Researcher: The surface this nanobody covers on RelE, the mRNA-cleaving toxin of an actinomycete RelBE system, takes in a strand near the N-terminus, the loop before it and neighbouring helices.

The target sequence is: MSDERLWRVELTSPAIRDLGRIPPRYASAIVEFLTAVLPIDPPRMGKPMHNELEGLQGARRGDYRVLYRIDQEQNALFVIRIDHCGRIYRTR

The starting nanobody is: EVQLVESGGGLVQAGGSLRLSCAASGSILSSNISRWYRQAPGKQRELVASILLGRFPYYVDSVKGRFTISRDNAENTLYLQMNSLKPEDTAVYYCWDLPGRRGNKAYWGQGTQVTVSS

Predicted structure:
């Protein structure tokens, strides 16, 4: 068995609020991703973002996008936002 | 060294309920991700439920609606409320915890036996 190195998962206050606004049945898939998938290999589980989001990763789960930053030095990932794909947000 | 200790297992008839607890022996650390696993004889260990930040749960389909994972942040104790138990829920149940501090080491409990008679 290879050495299993798990990444620490942190959520920003906006991301926690985002997740808290999602109905539980849809949030379940996101929680599975954050707890069982992302901690294993964060660079492979999403796609690099570009332009103003340079340095962040984006991953889709259902109708939602998880936006996160990988910190190699801390061996941690920071979930920045969780938002609905195609939904228009007028404010943050 | 931190060890996780499960309790609350036992023998129960189908349709019954049990509440499992998992507490840390030694220094209590904040936990970002906690899980319950189970392993039936001759089978591989499988995920049952996870909870993120003690607030956001996930359940595998076979237990959804019957089991509830929760965490008491004041006591740093992880729970699994198991209702409507079925013989196929018979297994050794293990808690698993990933503290939120640097080092990212996951901890396993020793397991507690749950036996559901038909």
């Amino acid at each position: 068995m290879s050495d299993e190195r798990l990444w620490r998962v942190e959520l920003t206050s906006p991301a926690i609020r985002d997740l808290g606004r999602i109905p539980p049945r849809y949030a379940s898939a996101i929680v599975e991703f954050l707890t069982a998938v992302l901690p294993i290999d964060p660079p492979r589980m999403g796609k690099p973002m570009h332009n103003e989001l340079e340095g962040l990763q984006g991953a889709r789960r259902g109708d939602y996008r998880v936006l996160y930053r990988i910190d190699q030095e801390q061996n941690a990932l920071f979930v920045i936002r969780i938002d609905h794909c195609g939904r228009i947000y007028r404010t943050r | 060294e931190v060890q996780l200790v499960e309790s609350g297992g036992g023998l129960v008839q189908a349709g019954g309920s049990l509440r499992l607890s998992c507490a840390a022996s030694g220094s209590i650390l904040s936990s970002n991700i906690s899980r319950w696993y189970r392993q039936a004889p001759g089978k591989q260990r499988e995920l049952v439920a996870s909870i993120l930040l003690g607030r956001f749960p996930y359940y595998v389909d076979s237990v959804k609606g019957r089991f509830t994972i929760s965490r008491d942040n004041a006591e740093n104790t992880l729970y699994l409320q198991m209702n409507s138990l079925k013989p196929e829920d018979t297994a050794v149940y293990y808690c698993w915890d990933l503290p939120g501090r640097r080092g990212n080491k996951a901890y396993w409990g020793q397991g507690t036996q749950v036996t559901v008679s038909s």

How do they meet?

Modeller: All structures and binding outcomes here are computed, and none has been measured. Numbering runs sequentially along each chain, without an antibody scheme. The binder's CDR1 hydrogen-bonds to the backbone of target Val9 and Thr35, CDR2 covers a largely hydrophobic patch including Leu11 and Val31, and CDR3 meets Leu6 and Arg8.

Researcher: Binder Phe56 lies against target Ile16, Leu19, Gly20 and Val31. Is the Phe56Thr variant a poorer binder?

Modeller: Yes, it is predicted to be much poorer, with no reliable placement on the target. Threonine is probably too small and polar for this greasy patch.

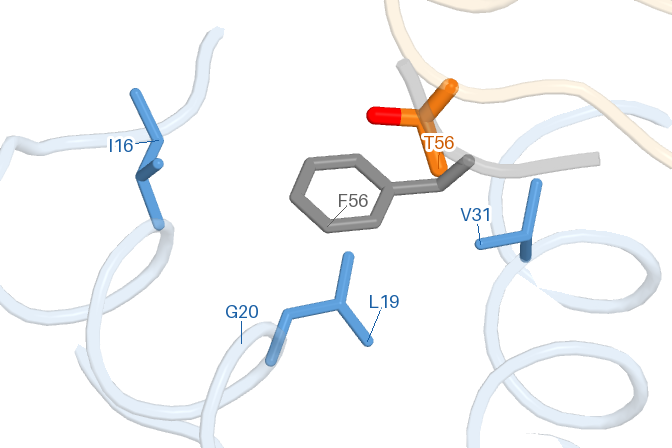
Phe56Thr beside target Ile16, Leu19, Gly20 and Val31, with the old side chain gray, the new one orange and target residues blue. Dashes in these pictures mark polar contacts in a single prediction; only those that persist from model to model count as bonds in the text.

Researcher: Good or bad for binding: Phe56Pro with Asn104Gly? Binder Asn104 hydrogen-bonds to the backbone of target Leu6.

Modeller: Very bad, by prediction, and no convincing complex emerges. Proline may distort CDR2 while glycine loosens CDR3, but their effects can't be separated.

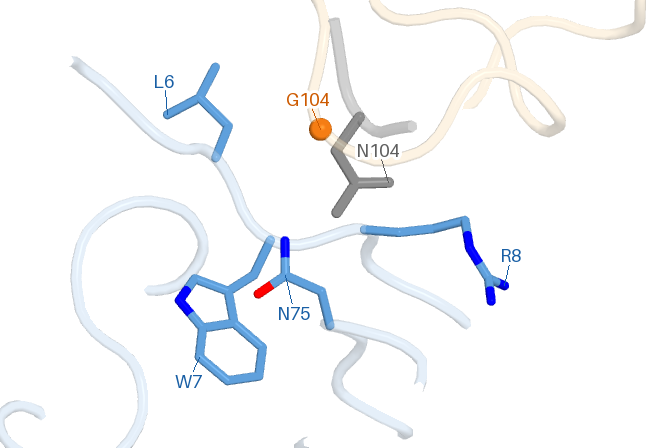
Asn104Gly, laid onto the earlier pose, near target Leu6, Trp7, Arg8 and Asn75.

Researcher: How should Phe56Ile, at that same hydrophobic patch, rank against the start?

Modeller: Above it in predicted binding, so it becomes the current lead. Ile56 touches only target Leu19 and Val31. Binder Asn32 gains packing with target Arg8 and Val9, and Leu52 with Val9, while Ile33, Ser50 and Leu53 each lose a contact. A compact hydrophobe may let the binder settle closer to the strand.

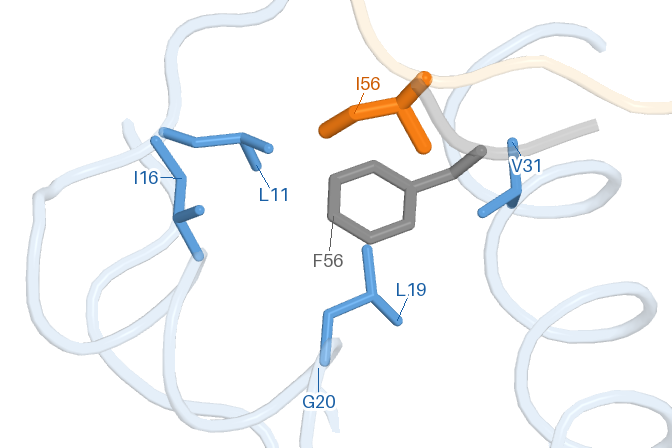
Phe56Ile among target Leu11, Ile16, Leu19, Gly20 and Val31.

Researcher: Does Ile56Pro, replacing the side chain on target Leu19 and Val31, make a poorer binder than the current lead?

Modeller: Yes, far poorer in the prediction, which finds no dependable pose. Proline likely lacks the reach and constrains the backbone.

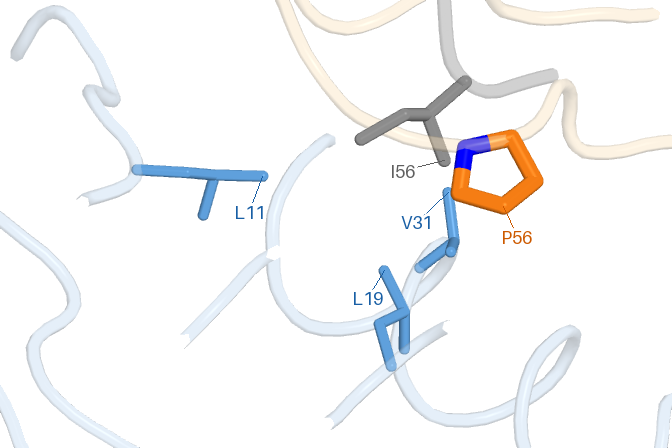
Ile56Pro, laid onto the earlier pose, near target Leu11, Leu19 and Val31.

Researcher: Binder Asn32 touches target Arg8 and Val9, bonding to the latter's backbone, and Gly100 bonds through its own backbone to Arg8. Is Asn32Leu with Gly100Arg good or bad?

Modeller: The computed result is very bad, with the docking left uncertain. Leucine's side chain cannot hydrogen-bond, and arginine brings positive charge near target Arg8. Either could be responsible.

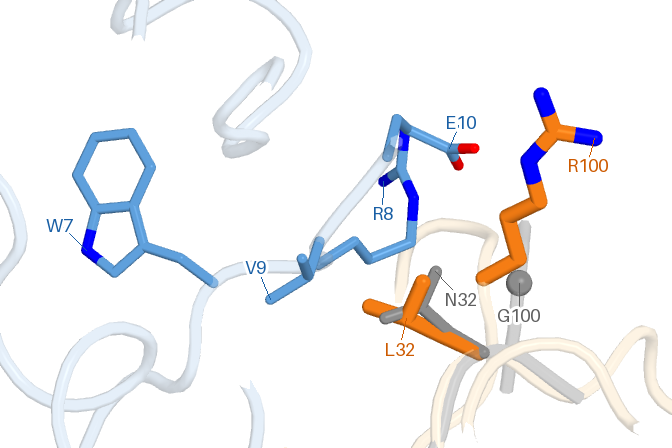
Asn32Leu and Gly100Arg, laid onto the earlier pose, beside target Trp7, Arg8, Val9 and Glu10.

Researcher: Where does Leu52Phe with Tyr59Phe rank? Binder Leu52 nestles among target Val9, Leu11, Leu34 and Thr35, while Tyr59 grazes Ser28.

Modeller: Far below the current lead in predicted binding, without a trustworthy pose. A ring may not fit leucine's niche, though the other swap could contribute.

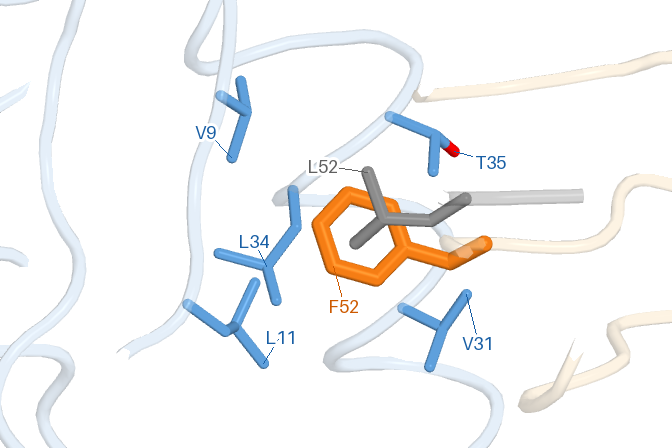
Leu52Phe among target Val9, Leu11, Val31, Leu34 and Thr35.

Researcher: Binder Leu98 rests on target Leu6 and Arg8, and Ala106 brushes Leu6. Is the Leu98Phe, Ala106Thr variant a poorer binder?

Modeller: No, it is predicted to bind better, and both swaps join the current lead. Phe98 adds target Trp7 to its contacts, Thr106 still only brushes Leu6, and binder Asn104 loses its backbone bond to Leu6. The broader ring plausibly helps, but neither swap appears alone.

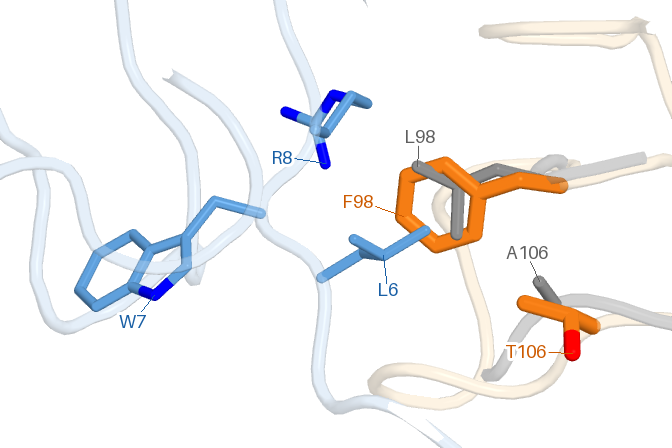
Leu98Phe and Ala106Thr beside target Leu6, Trp7 and Arg8.

Researcher: Good or bad: Ile56Leu with Asn104Trp? Ile56 meets target Leu19 and Val31, and Asn104 now leans on target Arg5.

Modeller: Very bad in the model, which cannot place the binder with confidence. Leucine's different branching or tryptophan's bulk might spoil the fit.

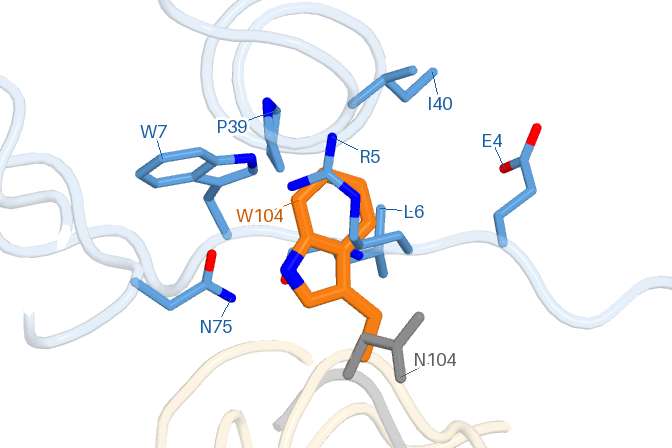
Asn104Trp, laid onto the earlier pose, near target Glu4, Arg5, Leu6, Trp7, Pro39, Ile40 and Asn75.

Researcher: How does Ser50Asp with Leu52Asn rank? Binder Ser50 skims target Thr35, beside Leu52's niche.

Modeller: Far below the current lead by prediction, with no settled pose. Burying charged or polar groups against a mostly hydrophobic surface is probably costly.

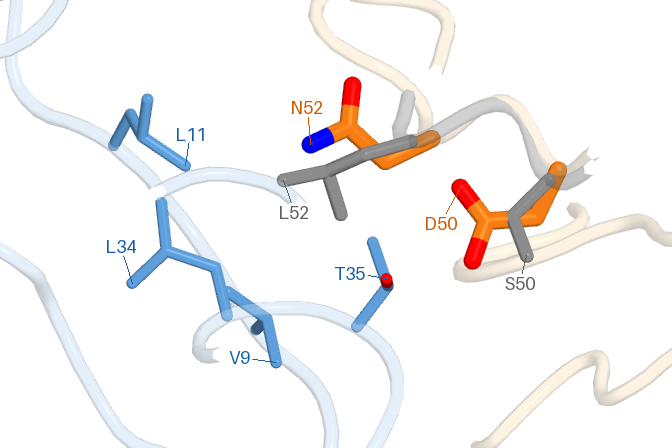
Leu52Asn and Ser50Asp, laid onto the earlier pose, near target Val9, Leu11, Leu34 and Thr35.

Researcher: Is Ser50Asn with Leu53Lys a poorer binder? Ser50 has that light touch on target Thr35, and Leu53 covers target Leu11.

Modeller: Yes, it is expected to be poorer. Asn50 hydrogen-bonds to target Thr35 and Lys53 forms a salt bridge with Glu10, but position 53 leaves Leu11 and binder Leu52 loses Leu34. The polar gains apparently don't repay the lost hydrophobic packing.

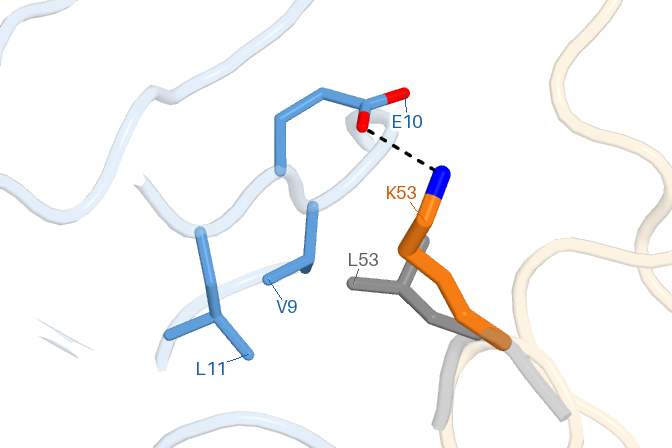
Leu53Lys beside target Val9, Glu10 and Leu11.

Researcher: Binder Tyr58 lies along target Ser28, Val31 and Glu32. Is Tyr58Gly good or bad?

Modeller: Very bad for predicted binding. The binder adopts a different pose, with Gly58 only faintly touching target Leu11 and Ile16. The ring probably helps hold it on the helix.

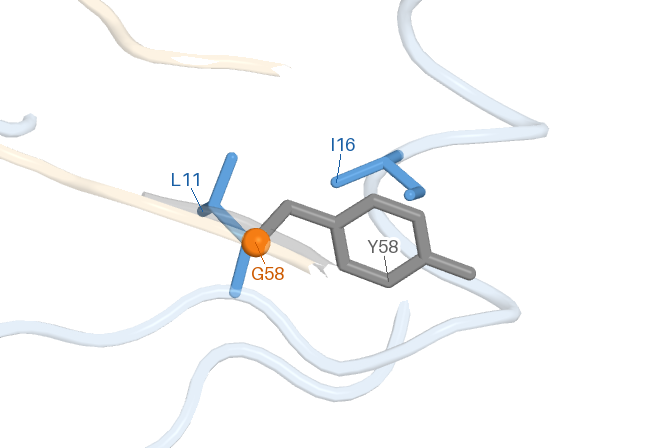
Tyr58Gly, with the old binder laid onto the new pose, near target Leu11 and Ile16.

Researcher: Where does Gly100Ser with Gly103Ala rank? Gly100 has its backbone bond to target Arg8, while Gly103 makes no lasting contact.

Modeller: Far below the current lead, as computed. Ser100 loses the bond and just grazes Arg8, and Ala103 also lacks a steady contact. CDR3 may need a backbone shape that one or both glycines allow.

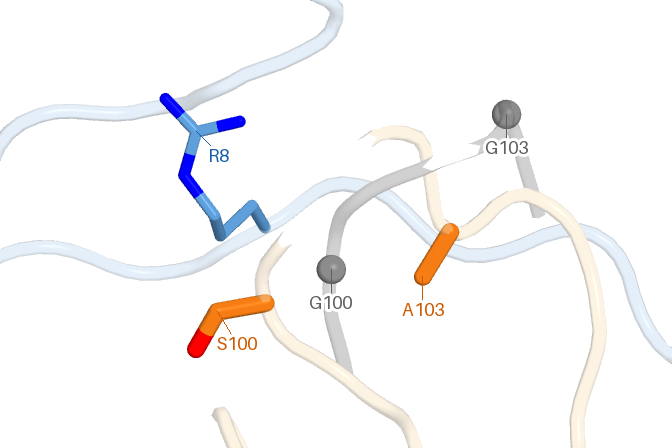
Gly100Ser and Gly103Ala with target Arg8.

Researcher: Binder Arg55 and Tyr59 only brush target Ile16 and Ser28, respectively. Is Arg55Leu with Tyr59Asn a poorer binder?

Modeller: Yes, the prediction is poorer. Leu55 has no steady contact, and Asn59 still brushes Ser28. Such small contact changes don't explain the drop.

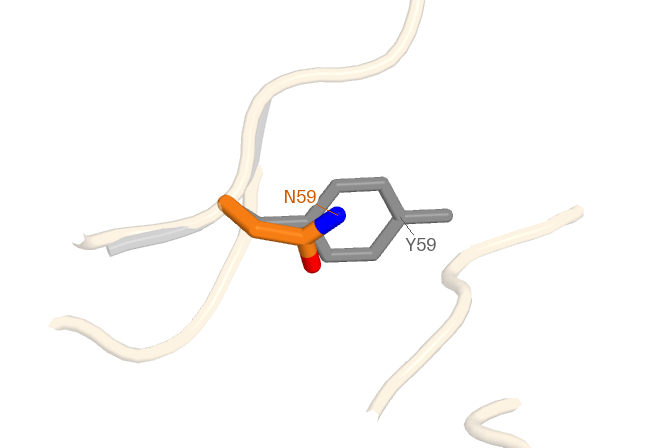
Tyr59Asn, with no target residue close enough to be drawn.

Researcher: Good or bad: Leu52Tyr with Gly100Tyr, changing the niche by target Leu11 and the residue bonded to target Arg8?

Modeller: Predicted to be very bad, with no credible docking. Either ring could crowd a close-fitting site.

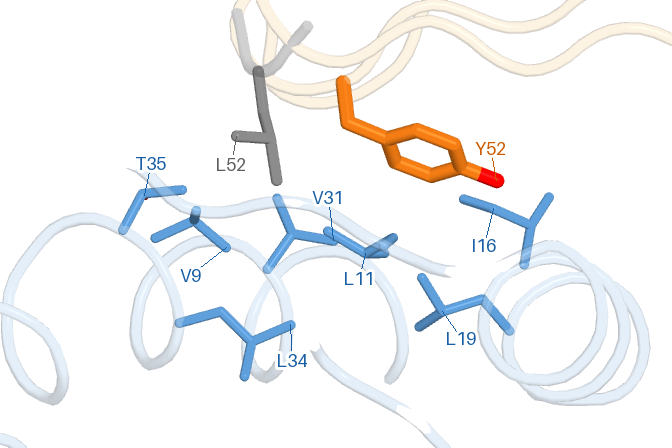
Leu52Tyr among target Val9, Leu11, Ile16, Leu19, Val31, Leu34 and Thr35.

Researcher: How does Tyr58Trp with Asn104Arg rank? Tyr58 covers target Ser28, Val31 and Glu32, and Asn104 touches target Arg5.

Modeller: Above the current lead in predicted binding, so both swaps carry forward. Trp58 keeps Ser28 and Glu32 but loses Val31. Arg104 lies against target Arg5, Leu6 and Asn75, bonding to the backbone of the first two. Binder Thr106 bonds to the backbone of target Glu4, and binder Arg101 gains a salt bridge with Glu10, though it nears the like-charged Arg8. A better-anchored CDR3 is a plausible reason, but Trp58 may share the credit.

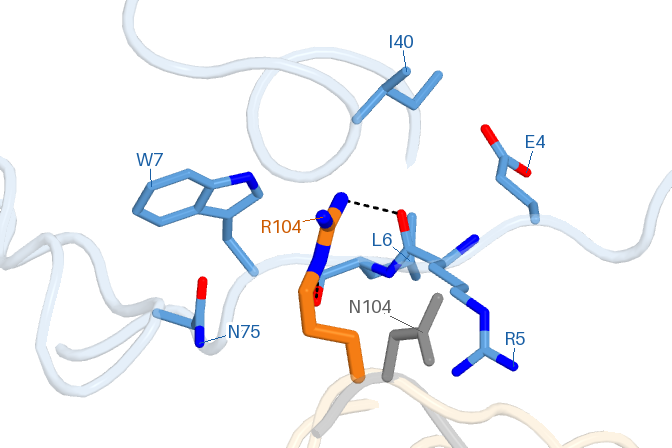
Asn104Arg near target Glu4, Arg5, Leu6, Trp7, Ile40 and Asn75.

Researcher: Is Leu52Ile with Leu53Ile a poorer binder? Leu52 still meets target Val9, Leu11, Leu34 and Thr35, and Leu53 meets Leu11.

Modeller: Yes, much poorer in the model. Ile52 loses Thr35, which binder Ser50 picks up, and the pair's other contacts persist. That hardly explains so large a fall, though branching next to the backbone might strain CDR2.

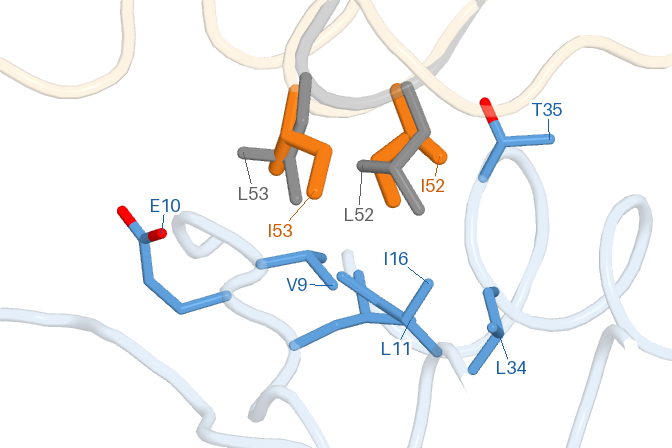
Leu52Ile and Leu53Ile among target Val9, Glu10, Leu11, Ile16, Leu34 and Thr35.

Researcher: Binder Arg35 bonds to the backbone of target Thr35, and Leu53 sits on target Leu11. Is Arg35Leu with Leu53Phe good or bad?

Modeller: Very bad by prediction, leaving the pose unresolved. Leucine cannot supply arginine's hydrogen bond, and phenylalanine may be too bulky. Either could account for it.

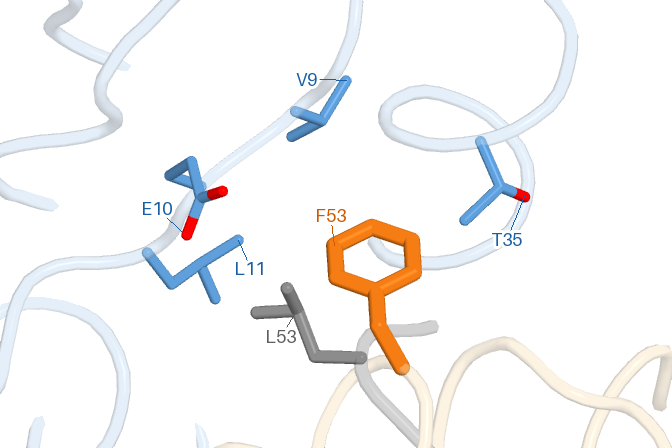
Leu53Phe beside target Val9, Glu10, Leu11 and Thr35.

Researcher: Which design is best overall?

Modeller: The one carrying Phe56Ile, Tyr58Trp, Leu98Phe, Asn104Arg and Ala106Thr. It is predicted to bind far better than the start, with a confidently modelled interface.

Its sequence is: EVQLVESGGGLVQAGGSLRLSCAASGSILSSNISRWYRQAPGKQRELVASILLGRIPWYVDSVKGRFTISRDNAENTLYLQMNSLKPEDTAVYYCWDFPGRRGRKTYWGQGTQVTVSS

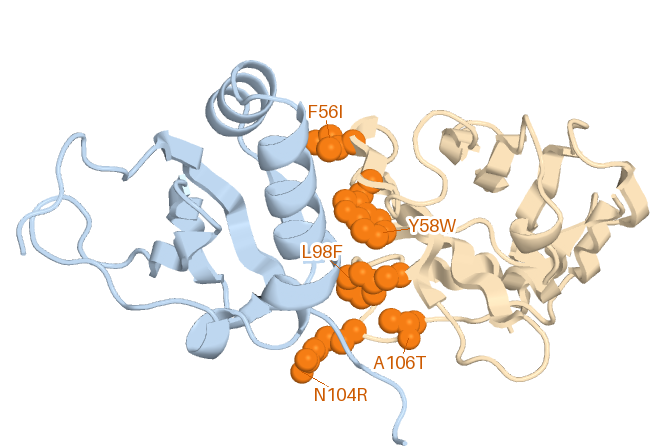
The whole final complex, with the target pale blue, the binder pale orange and side chains that differ from the start as orange spheres.

Researcher: What does this target want from a binder?

Modeller: The predictions favor closely fitted hydrophobes in CDR2: Leu52 among target Val9, Leu11, Leu34 and Thr35, Leu53 on Leu11, and Ile56 on Val31. They also favor an aromatic at binder position 58 against target Ser28 and Glu32, and Phe98 alongside Trp96 over target Leu6.

Around that packing, they favor hydrogen bonds to the target's backbone, from binder Asn32 to Val9, Arg35 to Thr35, Arg104 to Arg5 and Leu6, and Thr106 to Glu4, with glycine kept at binder position 100 beside target Arg8.

They argue against threonine or proline at 56, glycine at 58, and trading hydrophobic packing for polar contacts. Every variant altering Leu52, Leu53 or Gly100 fares worse, although each carries two swaps, so the case for any one of those residues is less certain.